# Substitutions in an antibody Fv against a DUF2528 family protein

The target was a DUF2528 family protein from Enterobacterales: MPNIKRYEIDYDWKANVTVEIDHDIVTDDALHELNNFWSNAEWRVEQHDGVLNAVLKMLAREIIFIQFTAGYTIDGLIKQFDWDSGNGQEGWPPMDGSHGIKIIDTEDLDIDYDDMSIKVKAVPQAA

The starting Fv, numbered sequentially along each chain, was: VH: QVQLVQSGAEVKKPGASVKVSCKAFGYTFTDYLIHWVRQAPGQGLEWVGWIKADRGSTNYAQKFQGRVTMTRDTSISTAYMELSRLRSDDTAVYYCARSSIYHYYFDIWGQGTMVTVSS VL: DIQMTQSPSSVSASVGDRVTIACRASESIGKSLNWYQQRPGKAPQLLIYAASTLQSGVPSRFSGSGSGTDFTLTINSLQPEDFATYYCQQDLKYPLTFGGGTKLEIK

Backbone model:
């Protein structure tokens, strides 16, 4: 049986990303290769308690950004990582499971009026 | 057999609310989305939104945001759509329809519920 | 929003004819395009998904083609039961949107 684990990455109850990783394909070396595509890789590993967490958080941030800006369905979102169709996201493999990472589900970023607060600020006076 | 069965026709006055039910048969209700699609008399189809049957989260078309509420009861495999502050241009047949989480083509449709809004 | 434009809005044809129906998206949707048939007084029924994949139980006289922005539904050798309204629908982005429909009438 494949060594597949499902990860849910929750952004403060405001957004959610669920992915599956096949760890027979996405080994520790593969995770480090992904993480090392961007600068400050070692810092991210330390700050996020390991390379898996670092990669998962970077991936979730990318997915949340794409969803916020373009509003894709799950299948539409997966297609944004499809290099064969002329799409793709730099540093990321396909997300259809073929390279060991599959997007399973997202909960859209919820921008709720109740999470907003309003303060009146003084207008700076001219010098 | 796989089917969706909706509640009966409704006649409402402007300003009222309507709640339409959609009961699922013959499949695992919590594995799918339930979409709501409406059709005004003599007009085309308009997507209202969906609800995830398992967790109850929703996605509404912006046009209906603030007036539509979708819920479900997993114990009786039933989804609901409530539309508030009704206007005459909300007169339509309201369909529920099923899709997978991944692909939003509607392979099973309810029979439709006519909602008439008139003064 | 992705606007879906169907043409023609109506077409008259005879049993046995070949009919084509066009659907155009306002931006590229790849193959994220579905087709439905709606008979008078009935709910829509899925015919084709992913632009060209025939739904189970749909007769082989129906076919779909296209990608990007321009799509076609073709019905070969029309049968009496094919006189209905046909809708395209995109599922790439929210909100999900339908074409305005093409009514196929008996000549």
């Amino acid at each position: 049986m494949p060594n597949i684990k499902r990860y849910e990455i929750d952004y403060d109850w405001k957004a959610n990303v669920t992915v599956e990783i096949d760890h027979d394909i996405v080994t520790d070396d593969a995770l480090h290769e992904l993480n090392n595509f961007w600068s400050n890789a070692e810092w991210r590993v330390e700050q996020h308690d390991g390379v898996l967490n670092a990669v998962l958080k970077m991936l979730a941030r990318e997915i949340i950004f794409i969803q916020f800006t373009a509003g894709y369905t799950i299948d539409g979102l997966i297609k944004q990582f499809d290099w064969d169709s002329g799409n793709g996201q730099e540093g990321w493999p396909p997300m259809d499971g073929s390279h060991g990472i599959k997007i399973i589900d997202t909960e859209d970023l919820d921008i709720d009026y109740d999470d907003m607060s309003i303060k009146v600020k003084a207008v700076p006076q001219a010098a | 057999q796989v089917q969706l069965v909706q509640s009966g026709a409704e006649v409402k006055k402007p300003g009222a609310s309507v709640k339409v039910s959609c009961k699922a048969f013959g499949y695992t209700f919590t594995d799918y989305l339930i979409h709501w699609v409406r059709q005004a008399p003599g007009q085309g189809l308009e997507w209202v939104g969906w609800i995830k049957a398992d967790r109850g989260s929703t996605n509404y078309a912006q046009k209906f945001q603030g007036r539509v509420t979708m819920t479900r009861d997993t114990s009786i495999s039933t989804a609901y759509m409530e539309l508030s502050r009704l206007r005459s241009d909300d007169t339509a047949v309201y369909y529920c329809a099923r899709s997978s989480i991944y692909h939003y083509y509607f392979d099973i449709w309810g029979q439709g519920t006519m909602v008439t809004v008139s003064s | 929003d992705i606007q879906m434009t169907q043409s023609p809005s109506s077409v008259s044809a005879s049993v046995g004819d070949r009919v084509t129906i066009a659907c155009r998206a306002s931006e590229s949707i790849g193959k994220s395009l579905n087709w439905y048939q709606q008979r008078p007084g009935k709910a829509p029924q899925l015919l084709i998904y992913a632009a060209s994949t025939l739904q189970s139980g749909v007769p082989s006289r129906f076919s779909g083609s296209g990608s990007g922005t321009d799509f076609t539904l073709t019905i070969n050798s029309l049968q009496p039961e094919d006189f209905a309204t046909y809708y395209c629908q995109q599922d790439l982005k929210y909100p999900l949107t339908f074409g305005g429909g093409t009514k196929l009438e008996i000549k």

Every structure and binding effect described here was predicted computationally, not measured.

## Step 1: light-chain L92G

With L92G in CDR-L3, the Fv was far less likely to bind, by the model, than the starting design. Light-chain Leu92 had rested against target Tyr72 while its backbone hydrogen-bonded to target Thr73. The variant could not be placed reliably, but glycine may have both removed the packing and loosened the loop.

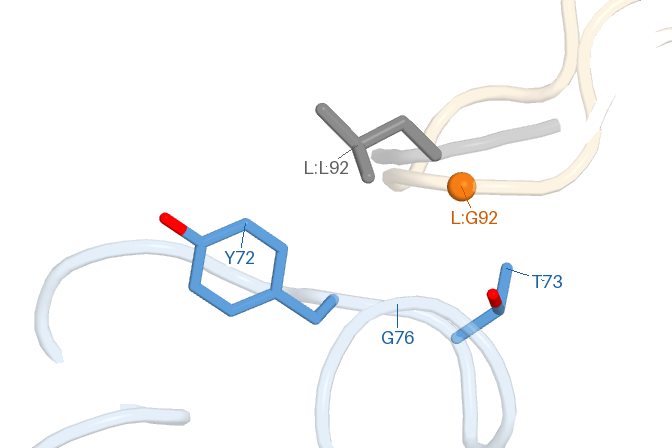
Light-chain L92G is shown with the old side chain in gray, the new residue in orange, and target Tyr72, Thr73 and Gly76 in blue. Throughout, dashed lines are the polar contacts of just the one model drawn; the discussion ignores those that don't recur across predictions.

## Step 2: heavy-chain S57T

S57T in CDR-H2 was expected to hurt greatly, and the starting design stayed. Heavy-chain Ser57 had hydrogen-bonded to target Glu107. Threonine kept a hydroxyl, so its extra methyl group may have crowded the site, although no dependable structure was available to confirm this.

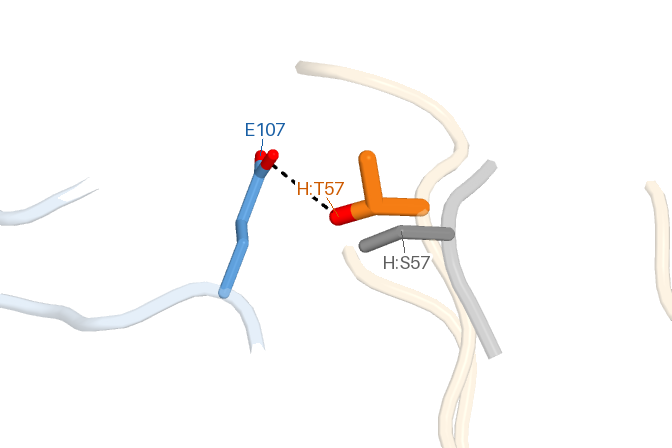
Heavy-chain S57T is shown beside target Glu107.

## Step 3: light-chain K93I

The CDR-L3 substitution K93I performed about as well in silico as the starting design and was not kept. Like lysine, isoleucine lay against target Tyr72, and it also reached Ala70. Elsewhere, heavy-chain Asn59 lost its hydrogen bond to target Asp108. The lysine's charge appeared dispensable.

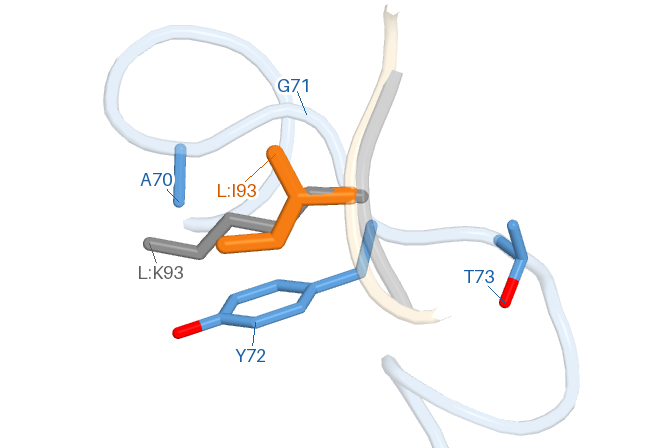
Light-chain K93I is shown with target Ala70 through Thr73.

## Step 4: heavy-chain K52N and light-chain Y94T

Combining K52N in CDR-H2 with Y94T in CDR-L3 was expected to give a much weaker binder, and both were dropped. Heavy-chain Lys52 had formed salt bridges with target Asp105 and Glu107 and a hydrogen bond to the Thr106 backbone. Light-chain Tyr94 had lain along target Gly71, Tyr72 and Thr73. Losing a positive charge beside acidic residues was a plausible cause, but the variant's placement was uncertain and neither substitution was tested alone.

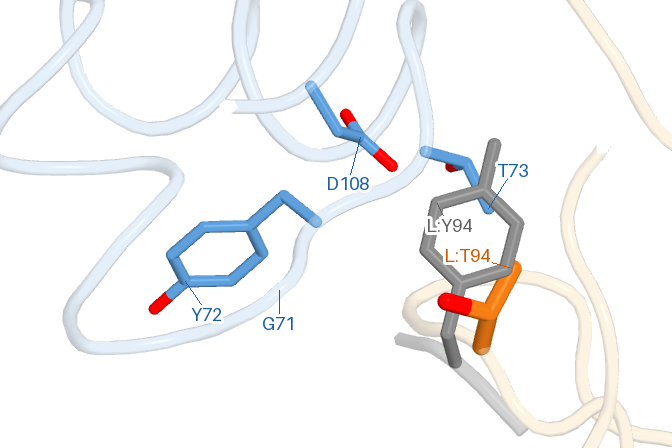
Light-chain Y94T is laid onto the earlier design's pose, near target Gly71, Tyr72, Thr73 and Asp108.

## Step 5: heavy-chain Y102T

Y102T in CDR-H3 outperformed the starting design in silico and became the best design so far. Heavy-chain Tyr102 had packed against target Ile74 and Ile104. Threonine kept the Ile74 contact and the main-chain hydrogen bond with target Asp75, and now hydrogen-bonded to the Ile104 backbone. Heavy-chain Ile101 also met target Asp105, suggesting that the smaller residue let the loop settle closer. Meanwhile, light-chain Asp91 approached the like charge of target Asp75, and light-chain Tyr94 lost its packing with target Gly71.

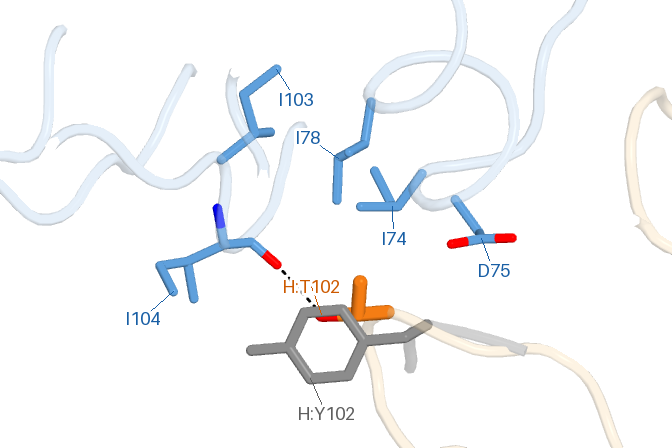
Heavy-chain Y102T is shown among target residues including Ile74, Asp75 and Ile104.

## Step 6: heavy-chain T102W

At the same position, T102W was expected to hurt, so threonine stayed. Tryptophan preserved the contact with target Ile74 and the hydrogen bonds to the Asp75 and Ile104 backbones, leaving the result unexplained by contacts. Since tyrosine had also trailed threonine, aromatic bulk seemed a poor fit here.

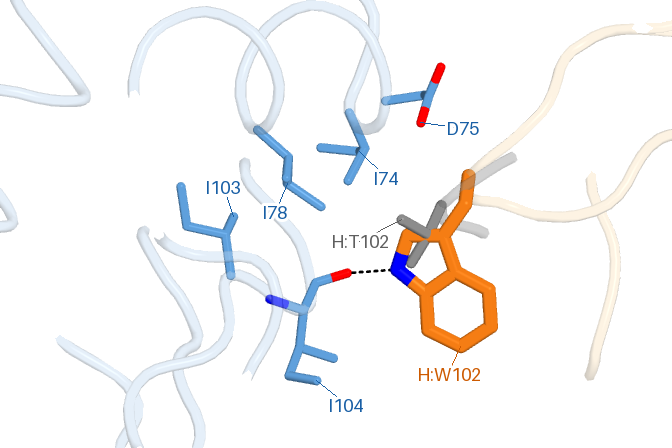
Heavy-chain T102W is shown near target Ile74, Asp75 and Ile104.

## Step 7: light-chain K93F and Y94F

Together, K93F and Y94F in CDR-L3 made binding far less likely, by the model, and were discarded. Light-chain Lys93 had touched target Gly71 and Tyr72, and light-chain Tyr94 had leaned on target Tyr72 and Thr73. Adjacent phenyl rings may have crowded this target loop, but no trustworthy complex emerged, and neither substitution could be blamed individually.

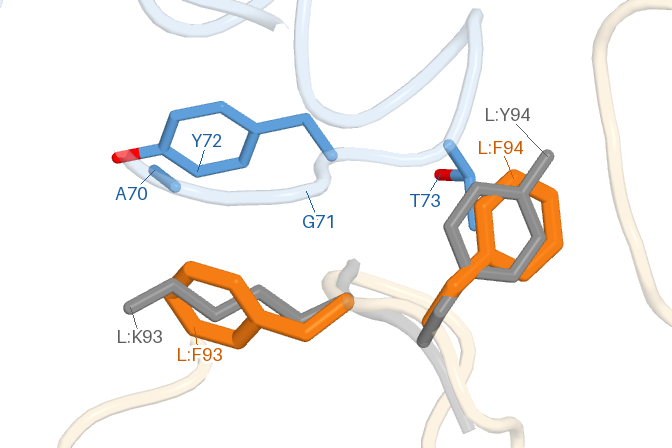
Light-chain K93F and Y94F are shown with target Ala70 through Thr73.

## Step 8: heavy-chain R55K and light-chain Y94A

An Fv carrying R55K in CDR-H2 and Y94A in CDR-L3 was expected to be a stronger binder, and it became the best design so far. Heavy-chain Lys55 retained arginine's salt bridge to target Glu107 but not the one to Glu8. Light-chain Ala94 gave up the ring's contacts with target Tyr72 and Thr73 while keeping its backbone hydrogen bond to Gly71.

Elsewhere, heavy-chain Lys52 stopped packing against target Glu107, and light-chain Asp91 was no longer close to target Asp75. Relief of that repulsion may have helped, although this step alone could not separate the substitutions.

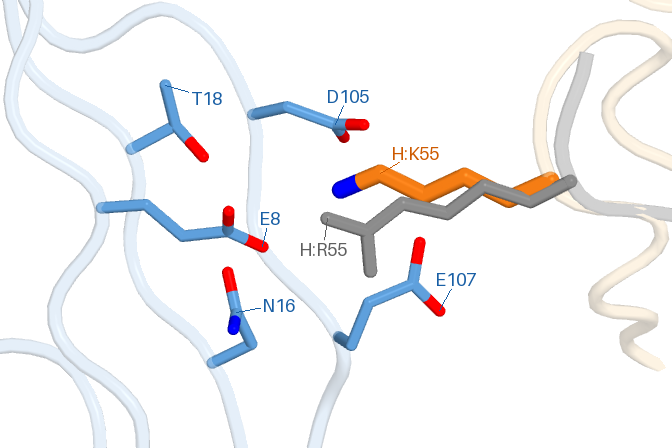
Heavy-chain R55K is shown near target Glu8, Asp105 and Glu107.

## Step 9: heavy-chain K55R

The reversal K55R was expected to make little difference, and lysine was retained. Arginine regained the salt bridge to target Glu8, while light-chain Ser32 lost its hydrogen bond to target Lys79. Because either basic residue served, the gain in step 8 probably came from light-chain Y94A.

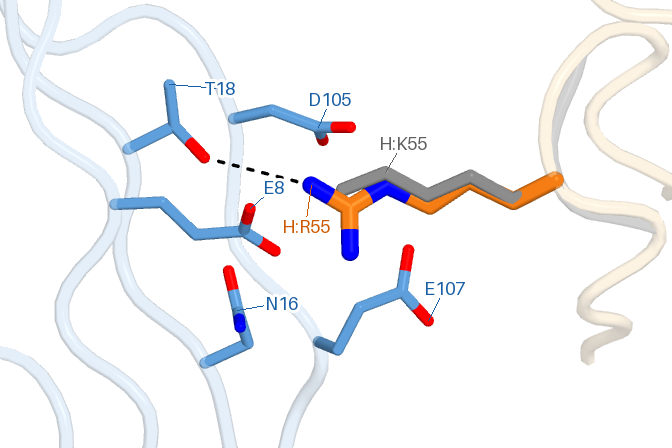
Heavy-chain K55R is shown near target Glu8, Asp105 and Glu107.

## Step 10: light-chain D91Y

D91Y in CDR-L3 underperformed the best design so far by a wide margin in silico. Tyrosine kept the backbone hydrogen bond to target Thr73 and pressed against Asp75. New contacts appeared from heavy-chain Trp50 and Tyr104 and light-chain Ser32, but heavy-chain Thr102 and His103 lost their hold on target Asp75, including the main-chain hydrogen bond. The ring apparently displaced CDR-H3 from contacts worth more than those gained.

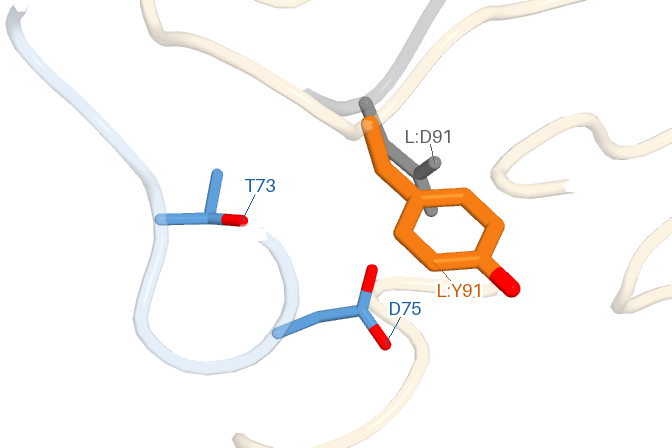
Light-chain D91Y is shown with target Thr73 and Asp75.

## Step 11: light-chain L92N

The L92N variant in CDR-L3 was expected to be a weaker binder and was set aside. Asparagine preserved the backbone hydrogen bonding to target Thr73 but lost leucine's contact with Tyr72. Like the glycine result, this pointed to the value of a hydrophobic side chain against that ring.

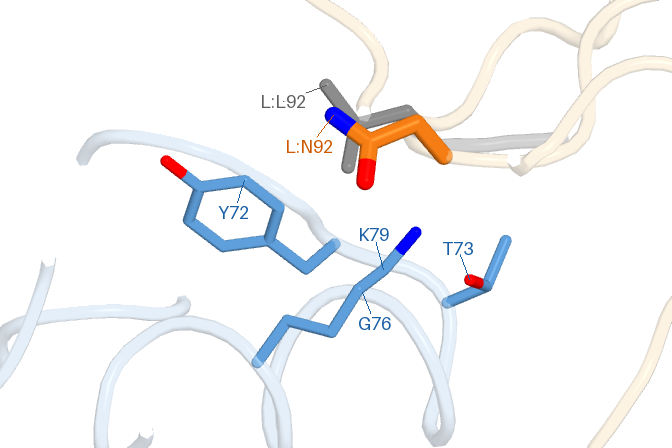
Light-chain L92N is shown with target Tyr72, Thr73, Gly76 and Lys79.

## Step 12: heavy-chain S57R

By the model, S57R in CDR-H2 left the Fv less likely to bind, so serine stayed. Arginine replaced the hydrogen bond to target Glu107 with a salt bridge and also reached the Asp108 backbone. However, heavy-chain Lys52 lost its own bridge to target Glu107, suggesting that the basic side chains competed for the same carboxylate.

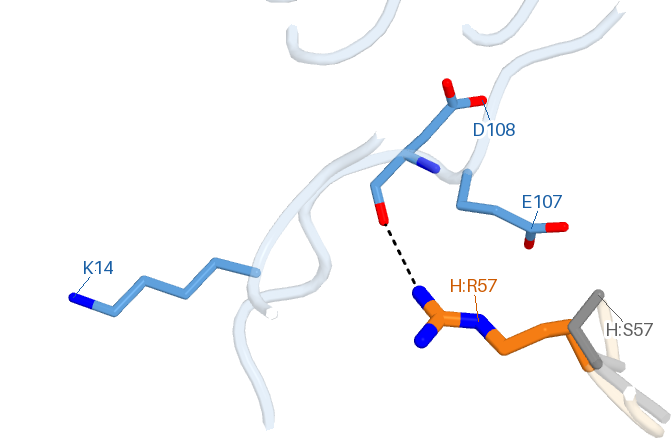
Heavy-chain S57R is shown with target Lys14, Glu107 and Asp108.

## Step 13: light-chain D91T and L92D

The CDR-L3 pair D91T and L92D was expected to hurt severely and was not carried forward. Both original residues had hydrogen-bonded to target Thr73 through their backbones. No convincing binding geometry was found for the variant. Replacing the leucine beside target Tyr72 with a carboxylate was a likely liability, though D91T may have contributed.

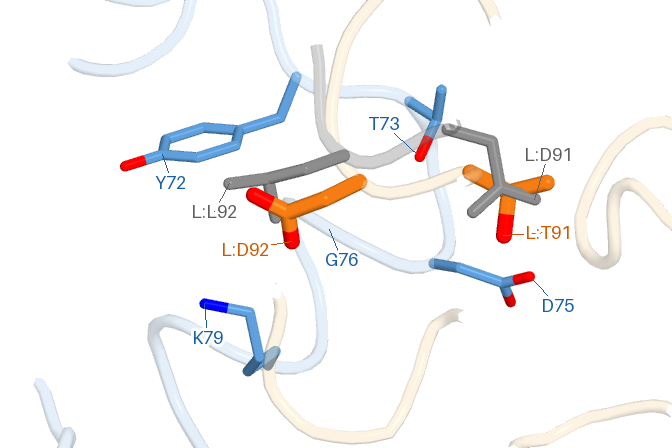
Light-chain D91T and L92D are shown near target Tyr72, Thr73 and Asp75.

## Step 14: heavy-chain T102I and Y104L

With T102I and Y104L in CDR-H3, the Fv roughly matched the best design so far in silico and did not replace it. Isoleucine, branched like threonine, maintained the contacts with target Ile74 and Asp75, and leucine took over tyrosine's place against target Thr73. Heavy-chain Lys52 regained its packing with target Glu107. Neither hydroxyl seemed essential, although opposing effects could have cancelled.

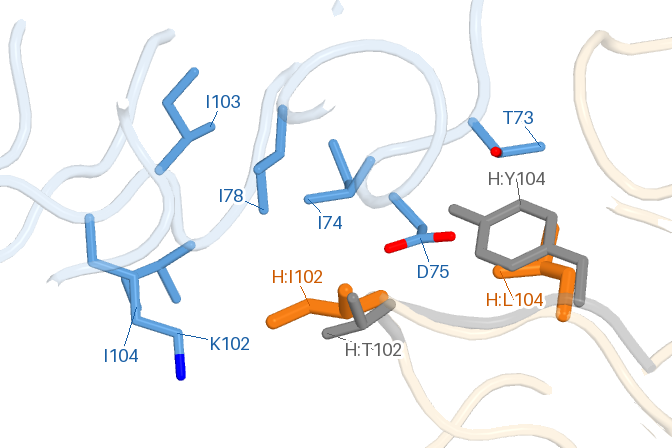
Heavy-chain T102I and Y104L are shown near target Thr73, Ile74, Asp75 and Ile104.

## Step 15: light-chain S32N

S32N in CDR-L1 was expected to help and was kept. Light-chain Ser32 had hydrogen-bonded to target Lys79, whereas asparagine engaged both Lys79 and Asp75. Its longer amide side chain, able to donate and accept hydrogen bonds, probably suited these opposite charges on the target helix.

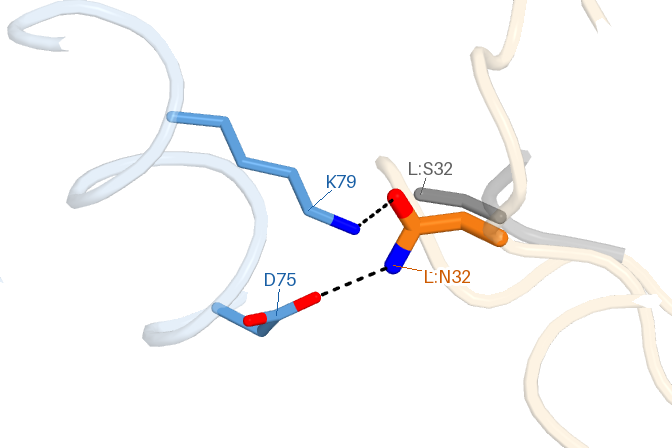
Light-chain S32N is shown with target Asp75 and Lys79.

## Heavy-chain R55K and Y102T with light-chain S32N and Y94A

The best design overall carried these four substitutions and far outperformed the starting design in silico, with moderate confidence in its predicted interface.

Its sequence was: VH: QVQLVQSGAEVKKPGASVKVSCKAFGYTFTDYLIHWVRQAPGQGLEWVGWIKADKGSTNYAQKFQGRVTMTRDTSISTAYMELSRLRSDDTAVYYCARSSITHYYFDIWGQGTMVTVSS VL: DIQMTQSPSSVSASVGDRVTIACRASESIGKNLNWYQQRPGKAPQLLIYAASTLQSGVPSRFSGSGSGTDFTLTINSLQPEDFATYYCQQDLKAPLTFGGGTKLEIK

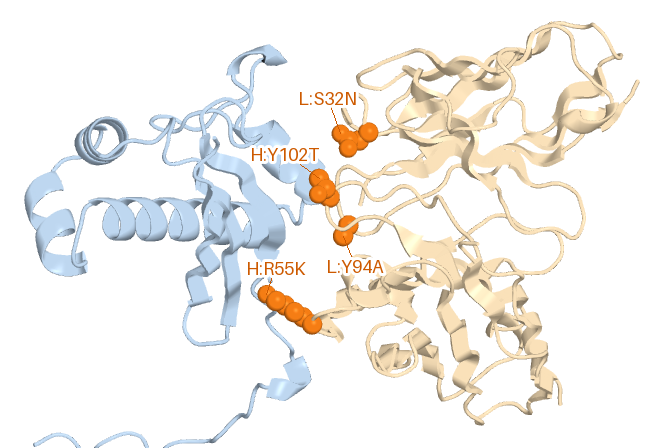
The whole final complex is shown with the target in pale blue, the Fv in pale orange, and side chains that differ from the start as orange spheres.

At the target's acidic strands, the predictions favored positive charge: heavy-chain Lys52 facing target Asp105 and Glu107, and lysine or arginine at heavy-chain position 55 near target Glu8 and Glu107. Beside them, the small heavy-chain Ser57 was preferred to threonine or arginine.

Along the target's loop and helix from Gly71 to Lys79, they favored backbone hydrogen bonds from light-chain positions 91, 92 and 94 and heavy-chain position 102. The preferred side chains were hydrophobic light-chain Leu92 against target Tyr72, small light-chain Ala94, a compact branched residue at heavy-chain 102 against target Ile74, and light-chain Asn32 spanning target Asp75 and Lys79.

The predictions disfavored large aromatics at heavy-chain 102, tyrosine at light-chain 91, glycine or polar residues at light-chain 92, and paired phenylalanines at light-chain 93 and 94. Added contacts tended not to pay when they displaced an existing salt bridge or backbone hydrogen bond.